The surface this nanobody covers on dynein light chain roadblock-type 2, from Sciaridae, is made of a loop bearing a tyrosine and a proline, a neighboring helical stretch with both hydrophobic and charged side chains, and isoleucines from nearby strands. All the structures and changes in binding described here are computed, and none has been confirmed by measurement.

Target sequence: MANKTIREQREYIEECIRLIMQKKDVSDALVIDLNGYPMKSTMSDELTLRHIGLYGQVIDKARFMLTQLDPNDEITFMRIRSKNHEVIITPDDKCIFLVIQNPRSEDRL

Starting nanobody: QVQLQESGGGLVQPGGSLRLSCAASGSTSSINFMGWYRQPPGKQREWVATILSDGRTLYADSVKGRFAISRDNAKNTVYLQMNDLKPEDTAVYYCNAQVRFRSSWGQGTQVTVSS

Predicted starting complex, target first:
């Protein structure tokens, strides 16, 4: 039986965020628990709340879609690329990571 | 599944105060956070304040120091105390509750700040 503490879980999330923020073109990261509570965010409070609500619904709908098509499947990650951003969504056992990236710098202007 | 009812709006002079209330009913035990948004005349809805289930309060910069959000868990009611009101605070104020990733909204209550 795994006996991970709340402190160990928090340290894991913080280490993950630190490593994520070191990657090229990452502007922000957000970790939410499976019920939608914000655990850690590099964004402003307003943006954090907006991302939870909007991307959370996308995740739920995508999971529902997979359940209807193949109930033995599950999402390992999602990538949504738009004109100005890319969002990578990675579910974990007890949380969901959202990473926001900017386009390649040479094409921004 | 969550129904929200706002009250407490009205007409007030600049510098005045109002307290908004939002009573939640229905499946309230799974609410992650509740808060207030407002829609000024001719503008898009904007975030005002949020109270998380653990009691943390968050505020938009435009209202920090003037507005205070609080919660009465026994009544499933969230309050927004608005002090030092300014004409730019004029808006329809909407209560919001988020269960998981879904938002429920109230009908709105009008706040008008006018001399």
């Amino acid at each position: 039986m795994a006996n991970k503490t709340i402190r160990e879980q928090r340290e894991y999330i913080e280490e993950c965020i630190r490593l994520i923020m070191q990657k090229k073109d990452v502007s922000d990261a957000l970790v939410i628990d499976l019920n939608g509570y914000p655990m850690k965010s590099t964004m402003s409070d307003e943006l954090t709340l907006r991302h939870i609500g909007l991307y959370g619904q996308v995740i739920d709908k995508a999971r529902f879609m997979l359940t209807q098509l193949d109930p033995n499947d599950e999402i390992t990650f999602m990538r949504i690329r738009s004109k100005n951003h890319e969002v990578i969504i990675t579910p974990d056992d007890k949380c969901i990571f959202l990473v926001i990236q900017n386009p390649r710098s040479e094409d921004r202007l | 599944q969550v129904q929200l009812q706002e009250s407490g709006g009205g007409l007030v002079q600049p510098g005045g105060s109002l307290r908004l209330s939002c009573a939640a009913s229905g499946s309230t035990s799974s609410i992650n956070f509740m808060g207030w948004y407002r829609q000024p005349p001719g503008k898009q809805r904007e975030w005002v304040a949020t109270i998380l289930s653990d009691g943390r309060t968050l505020y938009a910069d435009s209202v920090k120091g003037r507005f205070a959000i609080s919660r009465d868990n026994a009544k499933n009611t969230v309050y927004l105390q608005m002090n030092d009101l300014k004409p730019e605070d004029t808006a329809v104020y909407y209560c919001n509750a988020q269960v998981r990733f879904r938002s429920s909204w109230g009908q709105g209550t009008q706040v008008t700040v006018s001399s």

Numbering runs sequentially along each chain and follows no antibody scheme. Each design is built on the baseline, the best sequence so far, and compared with it.

With leucine in place of Asn32 and asparagine in place of both Phe33 and Arg56, predicted affinity sinks below the baseline. Leu32 lies against the target's loop but cannot make the old hydrogen bond to the backbone of target Asn35. Asn33 loses the phenyl ring's contact with target Leu49, while Asn56 keeps a hydrogen bond to target Tyr37. Either loss in CDR1 could be responsible.

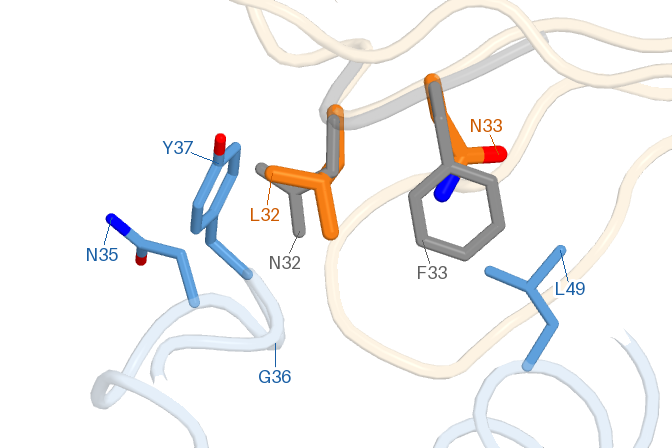
Leucine in place of Asn32 and asparagine in place of Phe33, with old side chains gray, new ones orange, and target Asn35, Gly36, Tyr37 and Leu49 blue. Throughout, dashed lines are the polar contacts of just the one model drawn; a bond that most other predictions lack is treated as absent in the text.

For tyrosine in place of Thr50 and glutamine in place of Arg100, the prediction is far worse. In the baseline, Thr50 rests on target Leu49, and Arg100 forms a salt bridge with target Asp60 and a hydrogen bond to the backbone of target Leu34. The variant cannot be placed reliably on the target, so crowding by the ring and loss of the charge are only possible explanations.

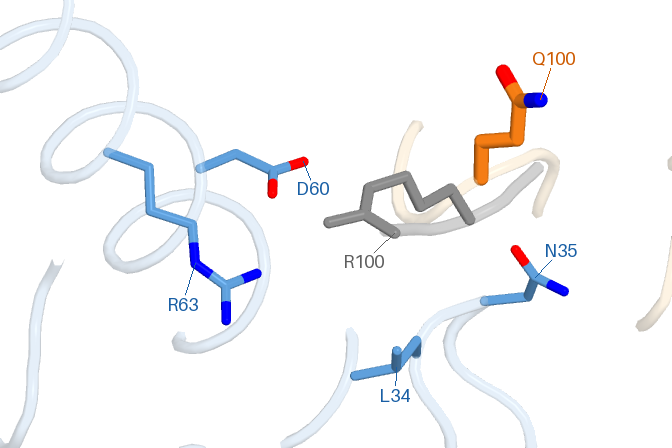
Glutamine in place of Arg100, laid onto the baseline pose near target Leu34, Asn35, Asp60 and Arg63.

For binding to the target, glutamine in place of Asn32 is predicted to be roughly neutral. The longer amide makes the same hydrogen bond to the backbone of target Asn35, which may be why it is tolerated. The baseline keeps its asparagine.

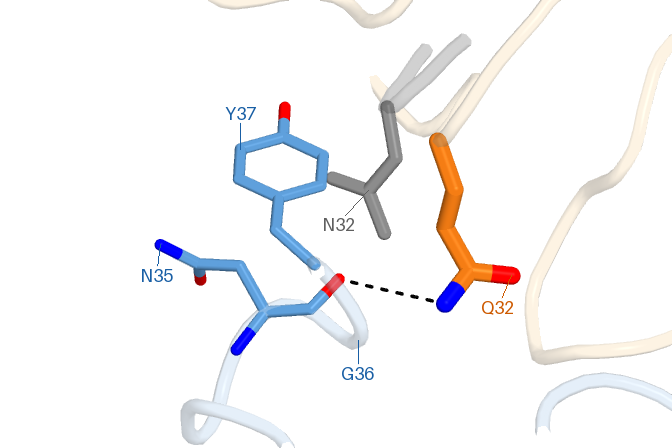
Glutamine in place of Asn32, beside target Asn35, Gly36 and Tyr37.

The sequence containing methionine in place of both Phe33 and Leu52 is predicted to bind more tightly. Met33 only grazes the target, but flexible Met52 reaches target Pro38 as well as Tyr37. Hydrogen bonds to that tyrosine pass from binder Asp54 and Arg56 to binder Ser53 and the Asn32 backbone, and Arg56 turns to the backbone of target Pro38. A better fit around the loop may explain the gain, and both mutations enter the baseline.

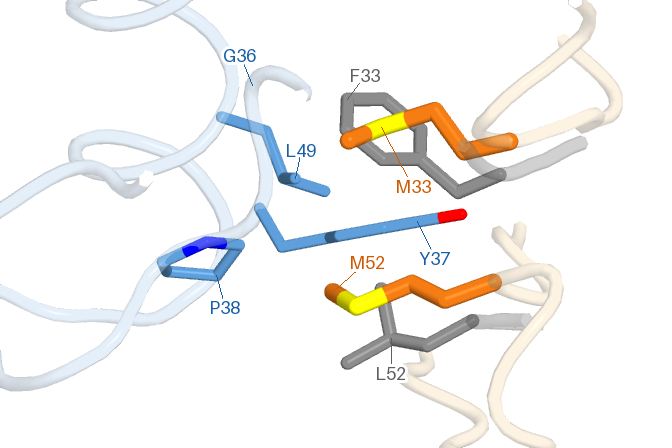
Methionine in place of Leu52 and Phe33, with target Gly36, Tyr37, Pro38 and Leu49.

With phenylalanine in place of Thr50, tyrosine in place of Ser53 and threonine in place of Gln98, computed affinity falls far below the baseline. The nanobody shifts: Phe50 meets target Gly53 and Leu54 instead of Leu49, and framework Trp47 leaves target Glu46 and Leu49. Tyr53 loses the serine's hydrogen bond, and position 98 remains marginal. The bulky ring at 50 may be pushing the binder out of position.

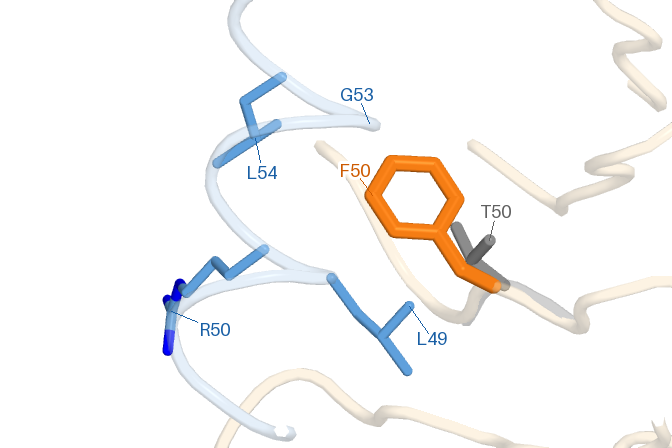
Phenylalanine in place of Thr50, with the old binder laid onto the new pose near target Leu49, Arg50, Gly53 and Leu54.

For glycine in place of Arg100, the computed call is worse. Glycine escapes the arginine's closeness to positively charged target Arg63, but gives up the salt bridge to target Asp60 and the hydrogen bond to the backbone of target Leu34. Here the losses appear to outweigh the relief.

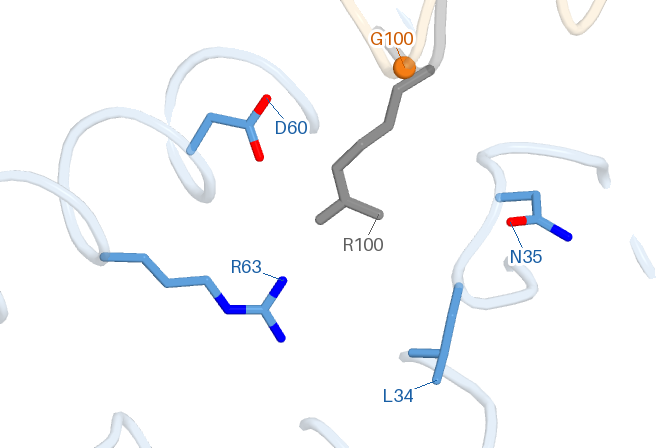
Glycine in place of Arg100, near target Leu34, Asn35, Asp60 and Arg63.

For binding, asparagine in place of Arg56 together with serine in place of Arg100 is predicted to be strongly detrimental. The design removes Arg100's polar contacts along with the side chain that reached the backbone of target Pro38. No dependable model of the complex emerges to show what the replacements do.

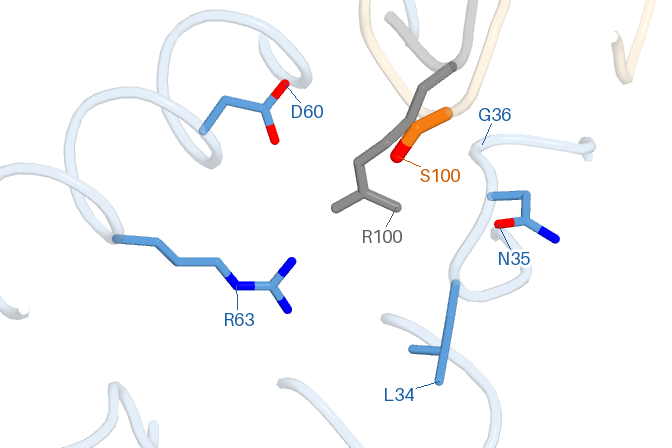
Serine in place of Arg100, near target Leu34, Asn35, Gly36, Asp60 and Arg63.

The sequence containing arginine in place of Ser53, leucine in place of Thr57 and glycine in place of Arg100 is expected to bind more tightly. Arg53 lays its long side chain against target Tyr37, binder Asp54 hydrogen-bonds to that tyrosine, and binder Gln98 bonds to the backbone of target Gly36. Position 57 has no lasting target contact before or after. Since Gly100 alone is unfavorable, one or both of its companions seem to more than compensate. All three are carried forward.

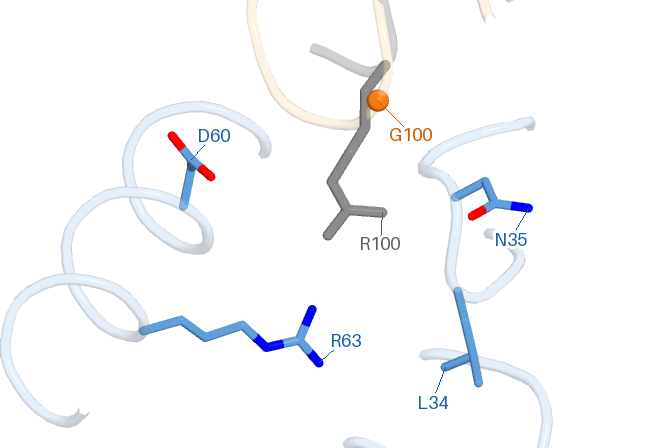
Glycine in place of Arg100, with target Leu34, Asn35, Asp60 and Arg63.

With tryptophan in place of Thr50 and valine in place of Arg53, modelled affinity drops far below the baseline. Val53 still touches target Tyr37, while Trp50 spreads across target Leu49, Arg50, Gly53 and Leu54. The nanobody moves, and its Trp47 and Met33 both lose target Leu49. The resemblance to the Phe50 design suggests that a large ring does not fit here in the original orientation.

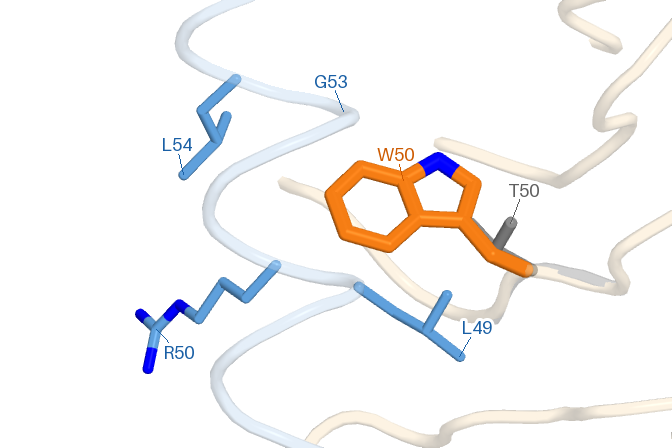
Tryptophan in place of Thr50, with the old binder laid onto the new pose near target Leu49, Arg50, Gly53 and Leu54.

For leucine in place of Met52, the prediction is little or no difference. Leucine keeps the contact with target Tyr37 and drops the one with target Pro38, so covering the tyrosine may be what matters most. Met52 stays in the baseline.

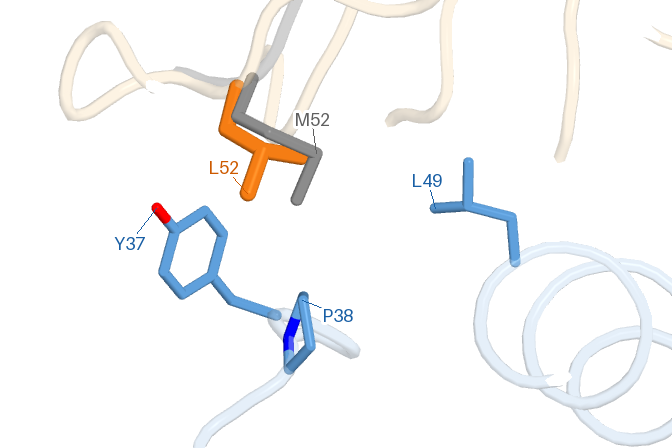
Leucine in place of Met52, beside target Tyr37, Pro38 and Leu49.

For predicted binding, leucine in place of Asn32, tyrosine in place of Gly100 and isoleucine in place of Phe101 are together highly detrimental. In the baseline, Phe101 nestles among the target's loop and its Ile32, Gly56, Asp60 and Ile96. A smaller, branched isoleucine may fill that pocket poorly, and Leu32 lacks the amide that bonds to the loop. Without a trustworthy structure of the variant, the cause stays uncertain.

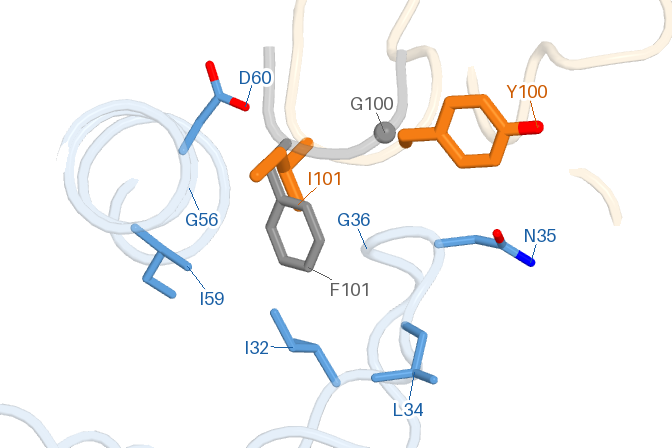
Isoleucine in place of Phe101 and tyrosine in place of Gly100, with target residues including Ile32, Leu34, Gly56 and Asp60.

The sequence containing phenylalanine in place of Met33 is predicted to bind more tightly. The restored ring covers target Leu49 and Ile52, where methionine touched target Pro38 and Leu49. Binder Met52 gains contact with target Leu49, and binder Gln98 trades its hydrogen bond for contact with target Ile52, suggesting a snugger hydrophobic cluster. Phe33 joins the baseline. A mutation that arrives in a favorable group, as Met33 did, can be worth retesting alone.

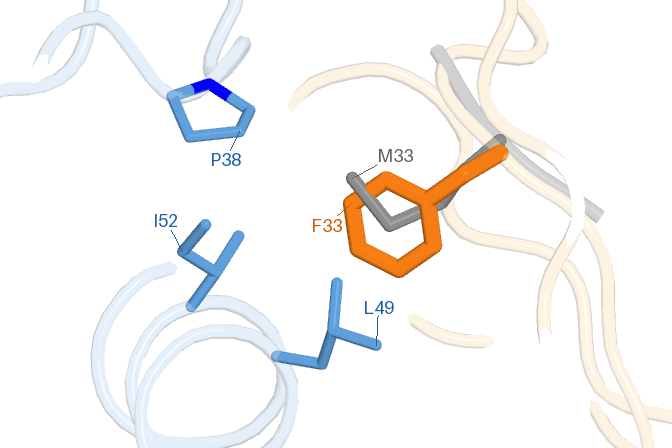
Phenylalanine in place of Met33, beside target Pro38, Leu49 and Ile52.

With lysine in place of Gly100, tryptophan in place of Phe101 and aspartate in place of Ser103, predicted affinity sinks far below the baseline. Lys100 only brushes the target's loop and forms no salt bridge, and Asp103 is peripheral. Trp101 occupies the same pocket, bonding to the backbone of target Leu34 but losing the backbone hydrogen bond with target Gln57. These modest changes do not explain so large a drop.

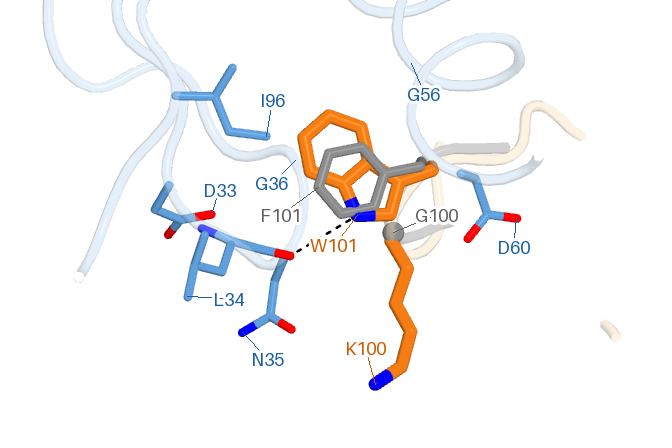
Tryptophan in place of Phe101 and lysine in place of Gly100, with target residues including Leu34, Asn35, Asp60 and Ile96.

For tryptophan in place of Phe33, serine in place of Arg53 and threonine in place of Arg102, the computed call is worse. Trp33 keeps the phenylalanine's contacts and adds target Pro38, though binder Trp47 loses target Leu49. Ser53 scarcely reaches target Tyr37, and Thr102 forfeits the arginine's salt bridge with target Asp60. Any of these losses could contribute.

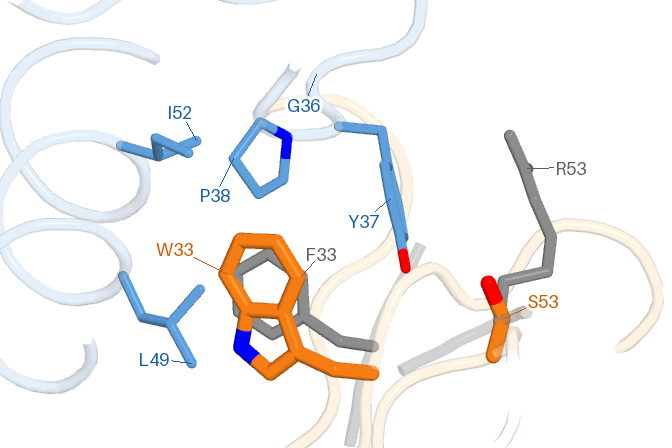
Tryptophan in place of Phe33 and serine in place of Arg53, with target Gly36, Tyr37, Pro38, Leu49 and Ile52.

For binding to the target, histidine in place of both Leu58 and Gln98 is predicted to be severely detrimental. His58 stays against target Asp45 and even adds a hydrogen bond to it. However, His98 loses the contact with target Ile52, and binder Trp47 parts from target Leu49. Looser packing on the helix may cost more than the new bond returns.

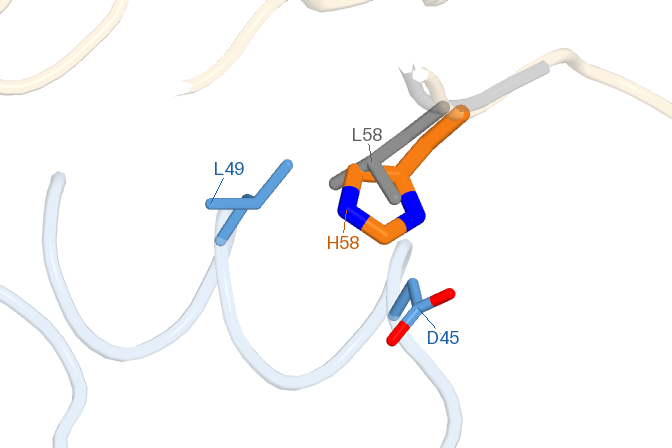
Histidine in place of Leu58, near target Asp45 and Leu49.

The sequence containing aspartate in place of Thr50 and tyrosine in place of Arg53 is expected to bind far more loosely. Its position on the target is unresolved, so the new contacts are unknown. Burying a carboxylate where threonine met target Leu49 would plausibly be costly, but Tyr53 may contribute too.

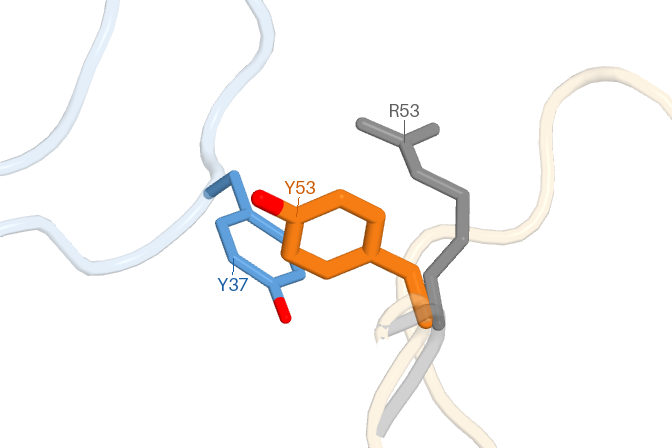
Tyrosine in place of Arg53, laid onto the baseline pose beside target Tyr37.

With arginine in place of Asn32, computed affinity falls far below the baseline. Arginine touches target Asn35 but loses both the hydrogen bond to its backbone and the contact with target Tyr37. Binder Met52 also leaves target Leu49, and binder Phe101 loses target Asn35 and Asp60. The long, charged side chain seems to unsettle the interface well beyond its own site.

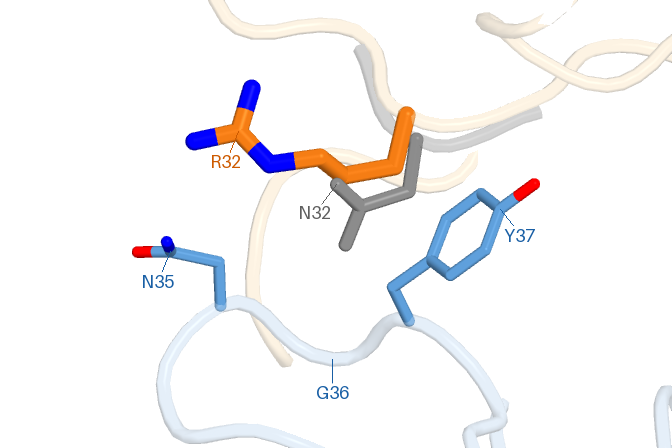
Arginine in place of Asn32, beside target Asn35, Gly36 and Tyr37.

The best design overall is the baseline established when Phe33 is restored: QVQLQESGGGLVQPGGSLRLSCAASGSTSSINFMGWYRQPPGKQREWVATIMRDGRLLYADSVKGRFAISRDNAKNTVYLQMNDLKPEDTAVYYCNAQVGFRSSWGQGTQVTVSS

It differs from the start by methionine in place of Leu52, arginine in place of Ser53, leucine in place of Thr57 and glycine in place of Arg100. It is predicted to bind far better than the starting nanobody, and its interface is modelled with confidence.

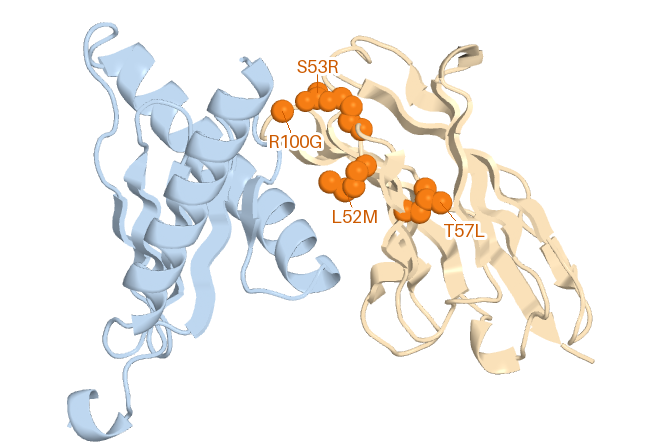
The final complex, with the target pale blue, the binder pale orange and side chains that differ from the start as orange spheres.

Against the target's helix, the predictions favor a close cover over Leu49 and Ile52, supplied by binder Phe33, Trp47, Thr50 and Gln98, with binder Leu58 resting on target Asp45. Phenylalanine is preferred to methionine at binder position 33. Against the loop, they favor an amide at binder position 32 to bond to the backbone of target Asn35, and methionine or leucine at 52, joined by Arg53 and Asp54, around target Tyr37. In CDR3, they favor Phe101 in the pocket between loop and helix and an arginine paired with target Asp60, a role that Arg102 fills in the final design. Gly100 is favored only in company with Arg53 and Leu57.

The predictions argue most directly against arginine at binder position 32. They also disfavor designs that put an aromatic ring or aspartate at 50, replace Phe101 with isoleucine or tryptophan, or carry histidine at both 58 and 98, although each of those mutations is seen only alongside others.